# Fitting a minibinder to a META domain

The surface this binder covers is a patch of beta strands bordered by loops, where charged and polar side chains sit beside hydrophobic ones. It belongs to a META domain-containing protein from Wielerella bovis.

Target sequence: MKFLPLLCAALLCACTTSIPNQQNTIVNQQNAPSLPLAGKWQLAAFTGFSTQQIQQAQAYMDLSKMPDAHANMGCNQLIFQAKIIDATQIQFDNIASTLMACDEEMKLEQTFSQASHQGAWTYSLQNNRLILRHEMGVEMQFTP

The 64-residue starting binder: QIHVPDSSPEEVREFAERLIAQARRRGDLEIAKNILERMYRYFKFLGGLEEQLEVLEEKLREAQ

Here is the predicted structure of the unmutated complex.
């Protein structure tokens, strides 16, 4: 009687062909260095602003066609270039606006524009939120 | 309570050109026209911005 575990070896062969270690490659189905930030994003939190101010602004940032981007944060229409610099940094260049004067409604866009002019933003996606953190301490959070 | 920013006709032209060019790339030309119309009504309400209004009229015709 051969106690050769060859029987087990034969079964292993069959299993390995269906194991898609190939599935290691399947794990790569998010393979493309995708544009994780693409989409229209609704502002949900902004350092220095109350929930009521943010809700009244109905603020959004549209990154669906990067680098071309636009936003409205309660007063002017903003147009700009949004560029992913690396795995953690995003840059907002050439910010221009419709040149209207508003009172309180301009404060969100002014803060965003000043921060973008004065330093770097980092981005992350957490819990279906886009989080932008500025190196000087300002944070913005968006939902889809 | 509304302030007019210091906007030259050249600044208005540059903005409108960038807006239209971006809108053509995005396929959003109707949105760009609406934005320019809002700027036009705002500047007309303020008064004294005739050169800026002429630029906006030209760009609105261009965006057809």

Every structure and outcome here is a prediction, with no measured affinity behind it. A script picks the changes and builds each mutant from the parent, meaning the best design so far.

## Helix 1 and the target's strands

What does L19I do to the binder's first helix, where leucine rests against target I79? The mutant scores below the parent. It has no reliable placement on the target, perhaps because isoleucine, which branches closer to the backbone, suits this helical site less well.

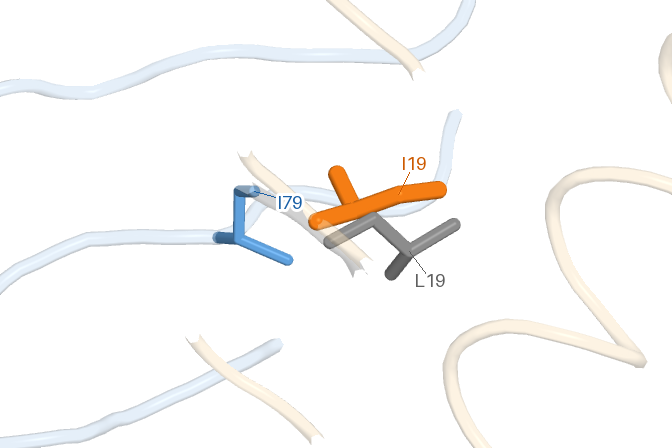
L19I beside target I79, with the old side chain in gray, the new one in orange and the target in blue. Throughout, dashed lines are the polar contacts of just the one model drawn; the discussion ignores those that don't recur across predictions.

How does R26Q/M39R/F43S fare? Binder R26 forms a salt bridge with target D62, lies against K65 and D68, and hydrogen-bonds to H70 and the D68 backbone. On helix 2, M39 meets target T98 and F43 grazes target L99. The mutant is expected to be a weaker binder. Its position is uncertain, and no single change can be blamed.

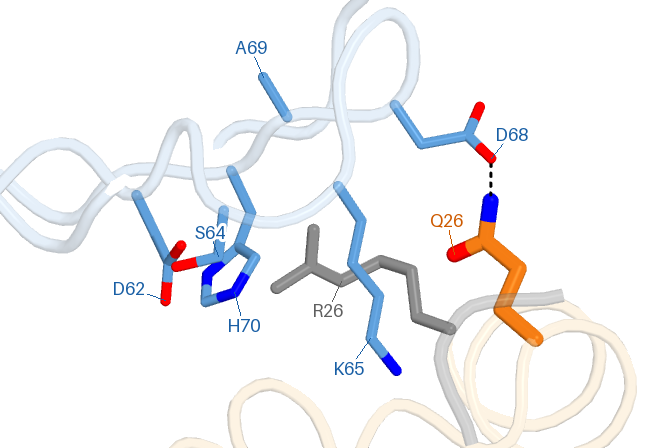
R26Q with target D62, K65, D68 and H70.

What about Q22H/M39R/Y42M? Binder Q22 touches target D68 and hydrogen-bonds to the A69 backbone, M39 meets target T98, and Y42 lies on target M100 while bonding to the A101 backbone. The mutant scores about level with the parent, which stays. H22 bonds to target H70 and R39 to the target T98 backbone, while M42 loses tyrosine's hydrogen bond, so gains and losses may cancel.

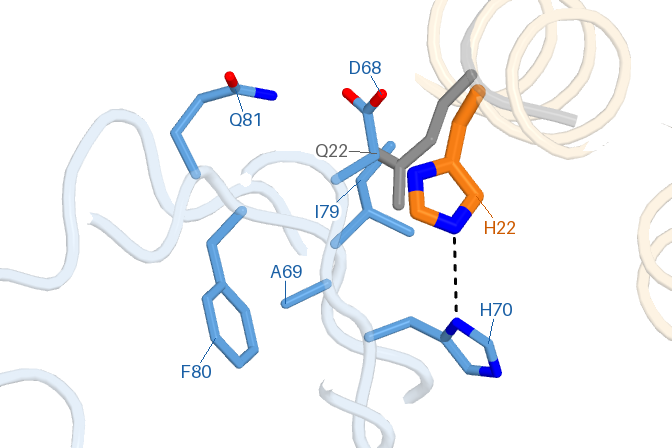
Q22H with target D68, A69, H70 and I79.

Does Q22L matter, given glutamine's contacts with target D68 and A69? The modelled interface is about as good as before. Leucine gives up the backbone hydrogen bond but reaches target I79, plausibly an even trade.

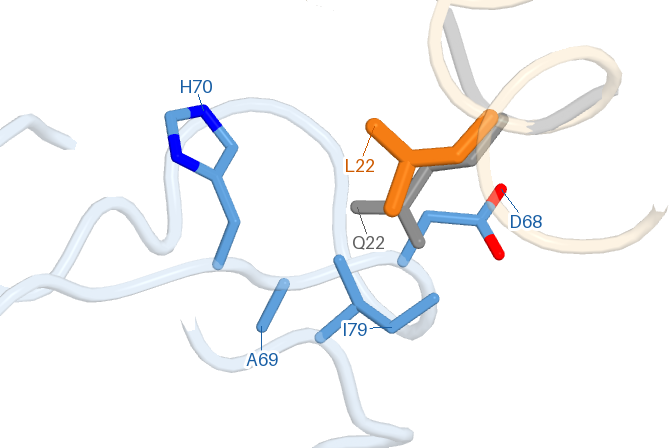
Q22L near target D68 and I79, with the old binder laid onto the new pose.

## The N-terminal loop and the polar side of helix 1

What happens with I2M, where the binder's opening loop leans on target A101? It is expected to make little difference. Methionine finds no lasting contact, suggesting that the original one contributes little.

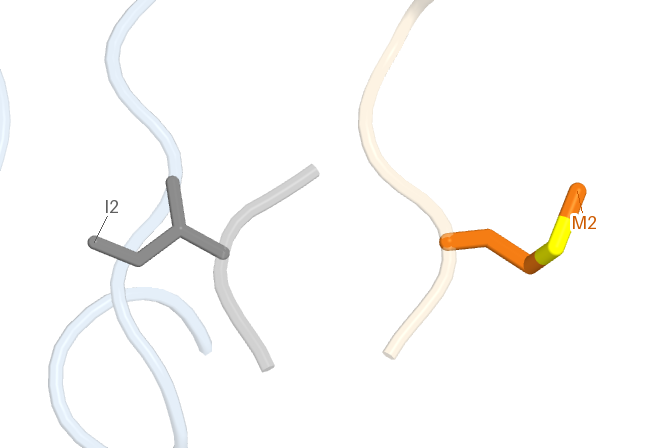
I2M with the old binder laid onto the new pose and no target residue close enough to draw.

And R25N, at an arginine that forms a salt bridge with target D68? This is expected to hurt. No dependable pose emerges; short, neutral asparagine may be unable to engage the aspartate.

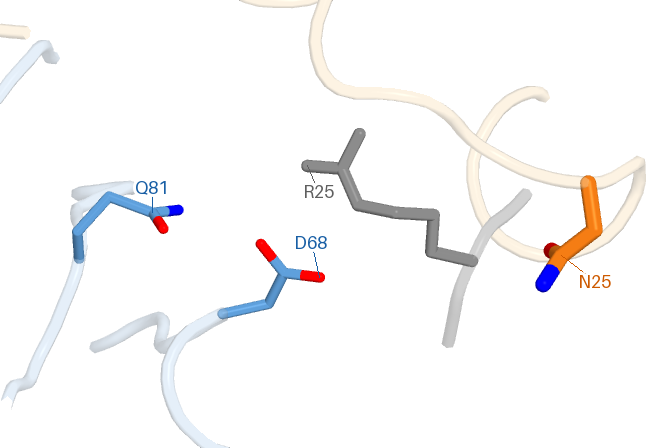
R25N near target D68 and Q81, with the mutant laid onto the parent's pose.

What does R26I do to the network around target D62, K65, D68 and H70? The modelled interface deteriorates. The binder cannot be placed with confidence, and a purely hydrophobic side chain probably suits this polar patch poorly.

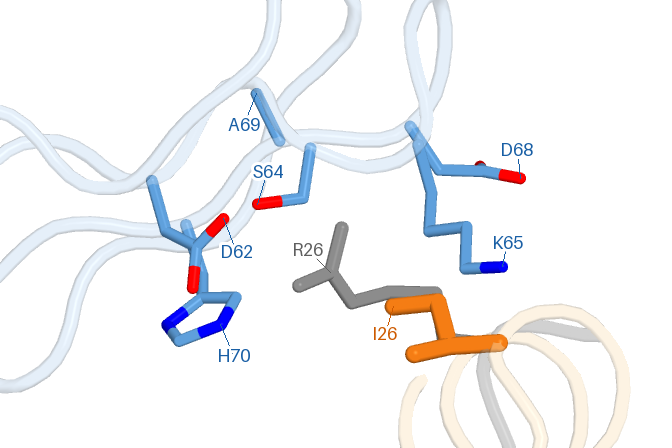
R26I with target D62, K65, D68 and H70.

How about R18H, where arginine lies against target N94 and hydrogen-bonds to its backbone? It scores below the parent, still the starting design. With the pose unresolved, one can only guess that a rigid ring fits less well than a flexible chain.

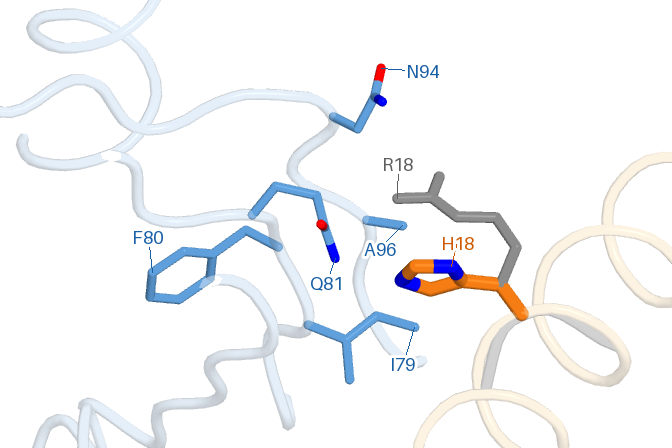
R18H near target I79, N94 and A96, with the mutant laid onto the parent's pose.

## Around target H70 and I79

What comes of Q22F, replacing the glutamine that contacts target D68 and A69? The mutant is expected to be a far stronger binder and becomes the parent. Phenylalanine spreads across target D68, A69, H70 and I79, and its broad hydrophobic ring likely covers the strands more fully than leucine or histidine. Elsewhere, binder R26 switches a hydrogen bond from target H70 to S64, and binder R38 reaches target M100.

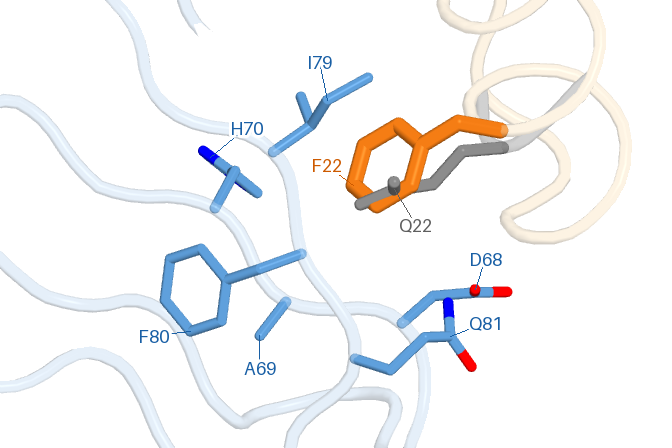
Q22F with target D68, A69, H70 and I79.

What if R18G removes the side chain that meets target N94? The change is expected to hurt. Glycine only brushes target I79, and it may also loosen the helix.

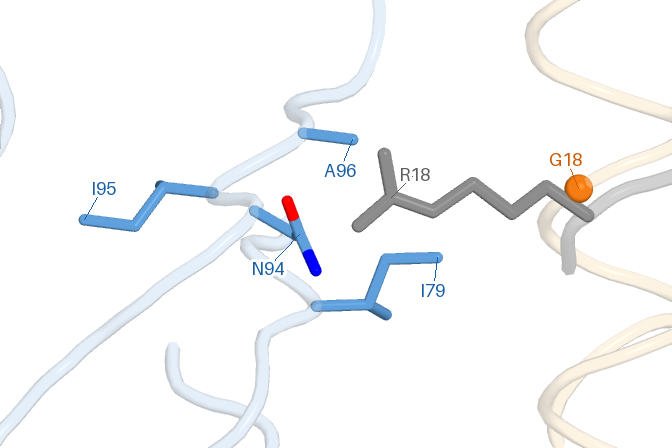
R18G with target I79, N94 and A96.

Where does F22L/I31V/F43E land? Binder F22 covers target D68, A69, H70 and I79, while I31 and F43 just skim target H70 and L99, respectively. It scores far below the parent. No trustworthy pose remains; losing the ring at 22 is a likely contributor, though the three changes cannot be separated.

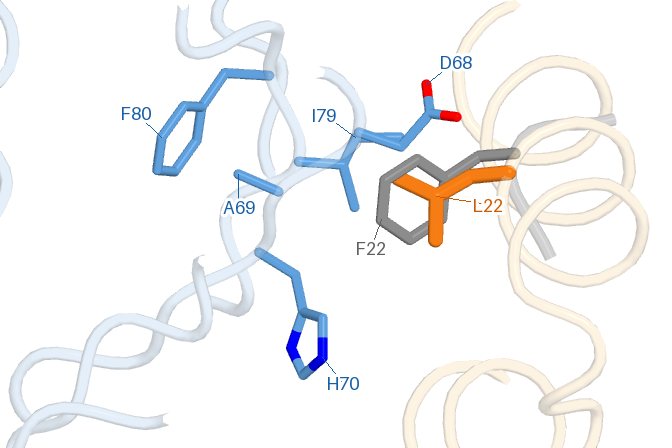
F22L with target D68, A69, H70 and I79.

What does I31F do on helix 2, where isoleucine hardly reaches target H70? The modelled interface improves greatly, and the change is carried forward. F31 rests on target H70, Q77 and I79, apparently filling space beside the patch that binder F22 covers.

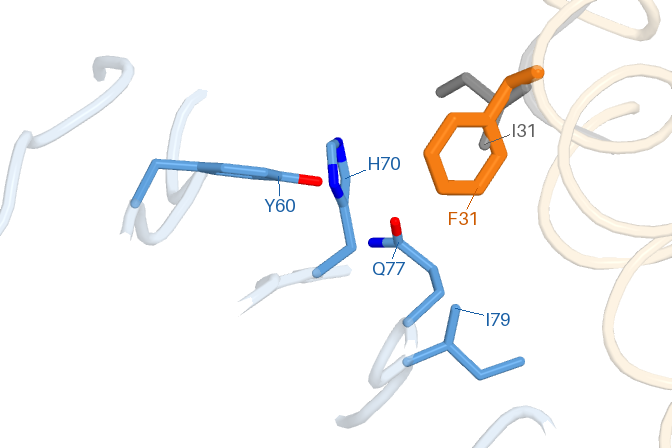
I31F with target Y60, H70, Q77 and I79.

How does this parent take R26N, at the arginine engaging target D62, K65, D68 and H70? The mutant scores about the same and is not kept. Asparagine still touches target K65 and hydrogen-bonds to D68. Unlike isoleucine it remains polar, which may suffice, although the two added rings could also cushion the loss.

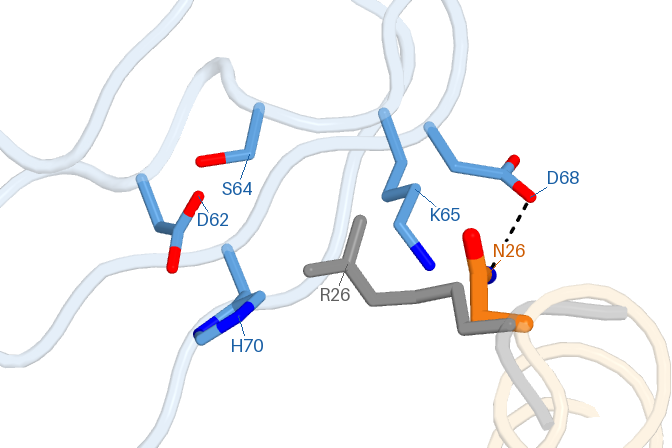
R26N with target D62, K65, D68 and H70.

What follows from F31E, where the ring lies on target H70, Q77 and I79? A much weaker binder is expected. Glutamate makes only glancing contact with target H70, so the likely cost is lost packing, plus a charge near hydrophobic surface.

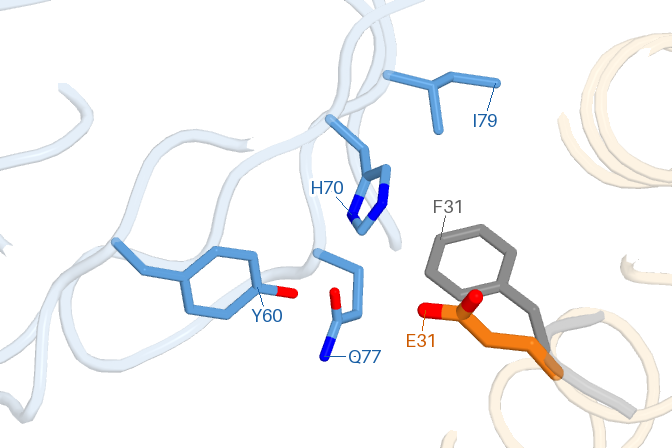
F31E with target Y60, H70, Q77 and I79.

What is the effect of R25H on the salt-bridge partner of target D68? The modelled interface holds roughly steady, and the parent stays. Histidine hydrogen-bonds to D68, although binder R26 loses its links to target D62 and the D68 backbone. That new bond may explain the contrast with R25N, but the parents also differ.

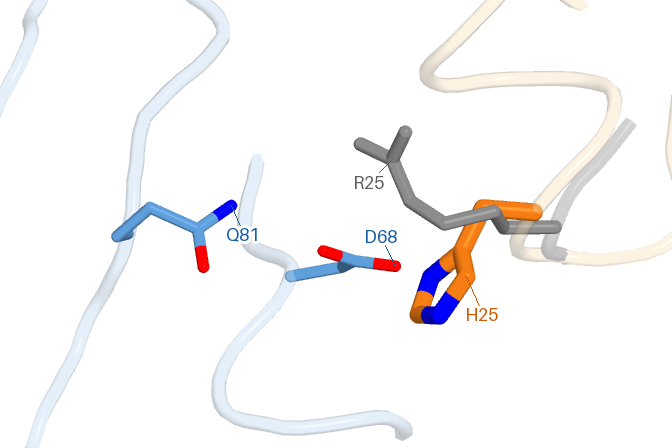
R25H with target D68 and Q81.

## Helix 2 and the target's long loop

Does Y42F shift anything, where tyrosine lies on target M100 and bonds to the A101 backbone? It is expected to hurt. Phenylalanine keeps the M100 contact but lacks the hydrogen bond, pointing to a useful role for the hydroxyl. The earlier Y42M lost that bond without a net penalty, but its companion changes may have compensated.

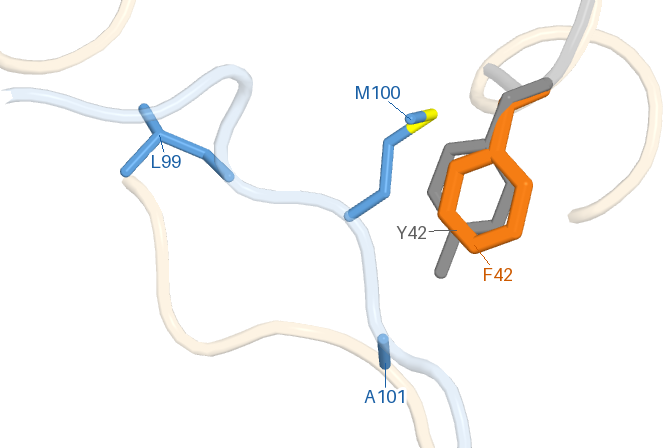
Y42F with target L99, M100 and A101.

How does F31L compare with a ring spanning target H70, Q77 and I79? The mutant scores below the parent. Leucine retains only H70, suggesting that this site needs size and shape as well as hydrophobicity.

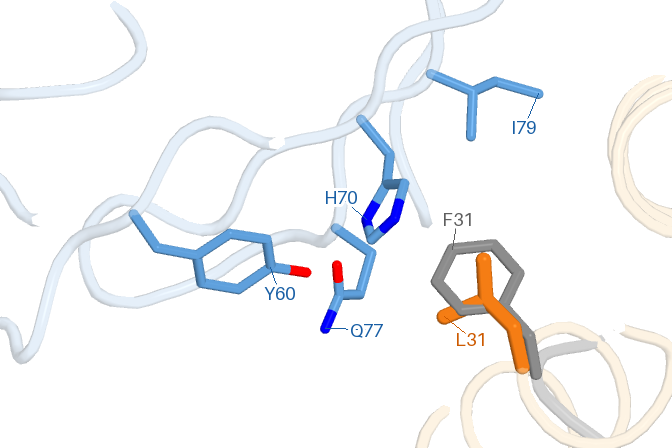
F31L with target Y60, H70, Q77 and I79.

What about S7V/E11Q/L49Y? Binder S7 sits against target L99, E11 grazes the same residue, and L49 has no persistent target contact. The combination is expected to help, and it becomes the parent. The contacts are essentially unchanged, so they do not explain the gain, and no one change can take the credit.

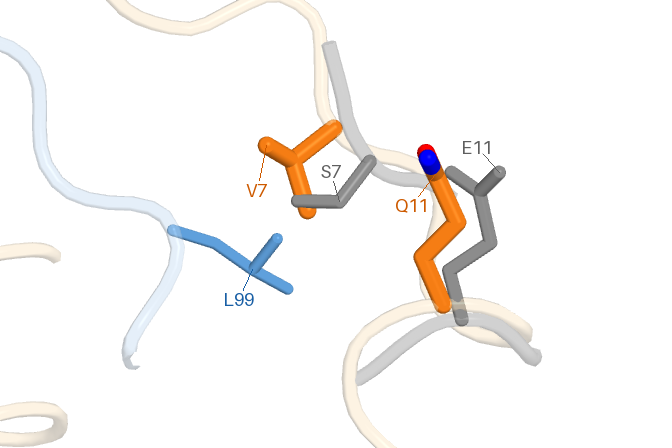
S7V and E11Q beside target L99.

What does R18E do, where arginine now lies along target I79, N94 and A96 and bonds to the N94 backbone? It scores on a par with the parent and is not carried forward. Glutamate keeps only I79, while binder R25 adds packing against target D68. Set beside histidine and glycine, this hints that a flexible chain matters more than charge, though each was tried on a different parent.

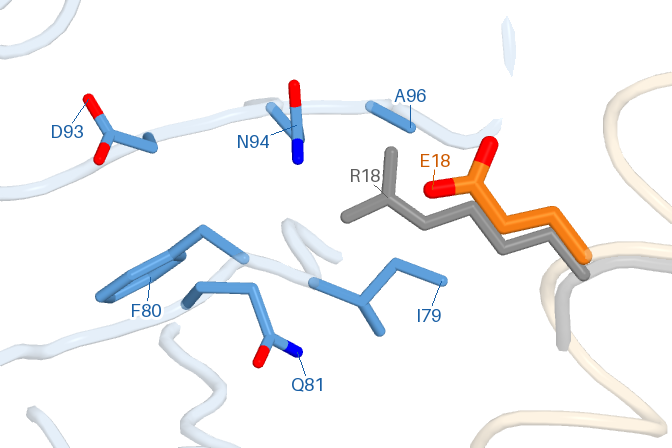
R18E with target I79, N94 and A96.

## The whole interface

The best design carries S7V/E11Q/Q22F/I31F/L49Y. It is expected to be a far stronger binder than the starting design, and its interface is predicted with confidence.

Its sequence: QIHVPDVSPEQVREFAERLIAFARRRGDLEFAKNILERMYRYFKFLGGYEEQLEVLEEKLREAQ

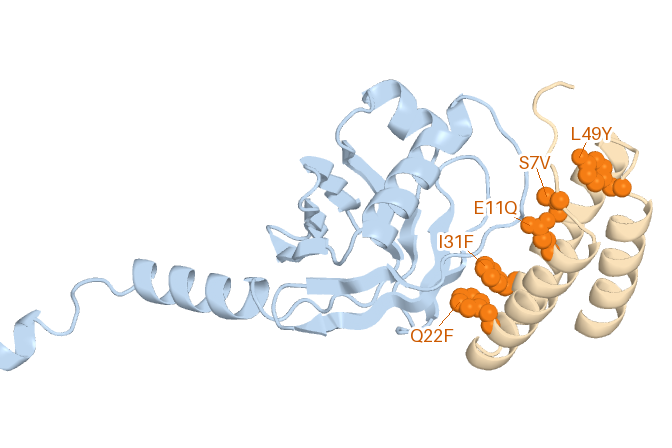
The final complex, with the target in pale blue, the binder in pale orange and side chains that differ from the start as orange spheres.

Above all, the predictions favor phenylalanine at binder positions 22 and 31, covering the strands around target H70 and I79. Leucine matches the ring at neither site. Beside them, binder L19 is preferred over isoleucine, and the untested F15 and I35 extend the packing. Along the target loop, binder V7 meets L99, M39 meets T98, and Y42 offers both a ring for M100 and a hydroxyl for the A101 backbone.

Near target D68, the predictions favor polar side chains that can reach a partner from binder positions 25 and 26: arginine, or histidine and asparagine respectively once both rings are present. Position 18 accepts a long, flexible arginine or glutamate. The changes to avoid, as modelled, are glutamate or a smaller hydrophobic residue at 31, isoleucine at 26, asparagine at 25, and glycine or histidine at 18.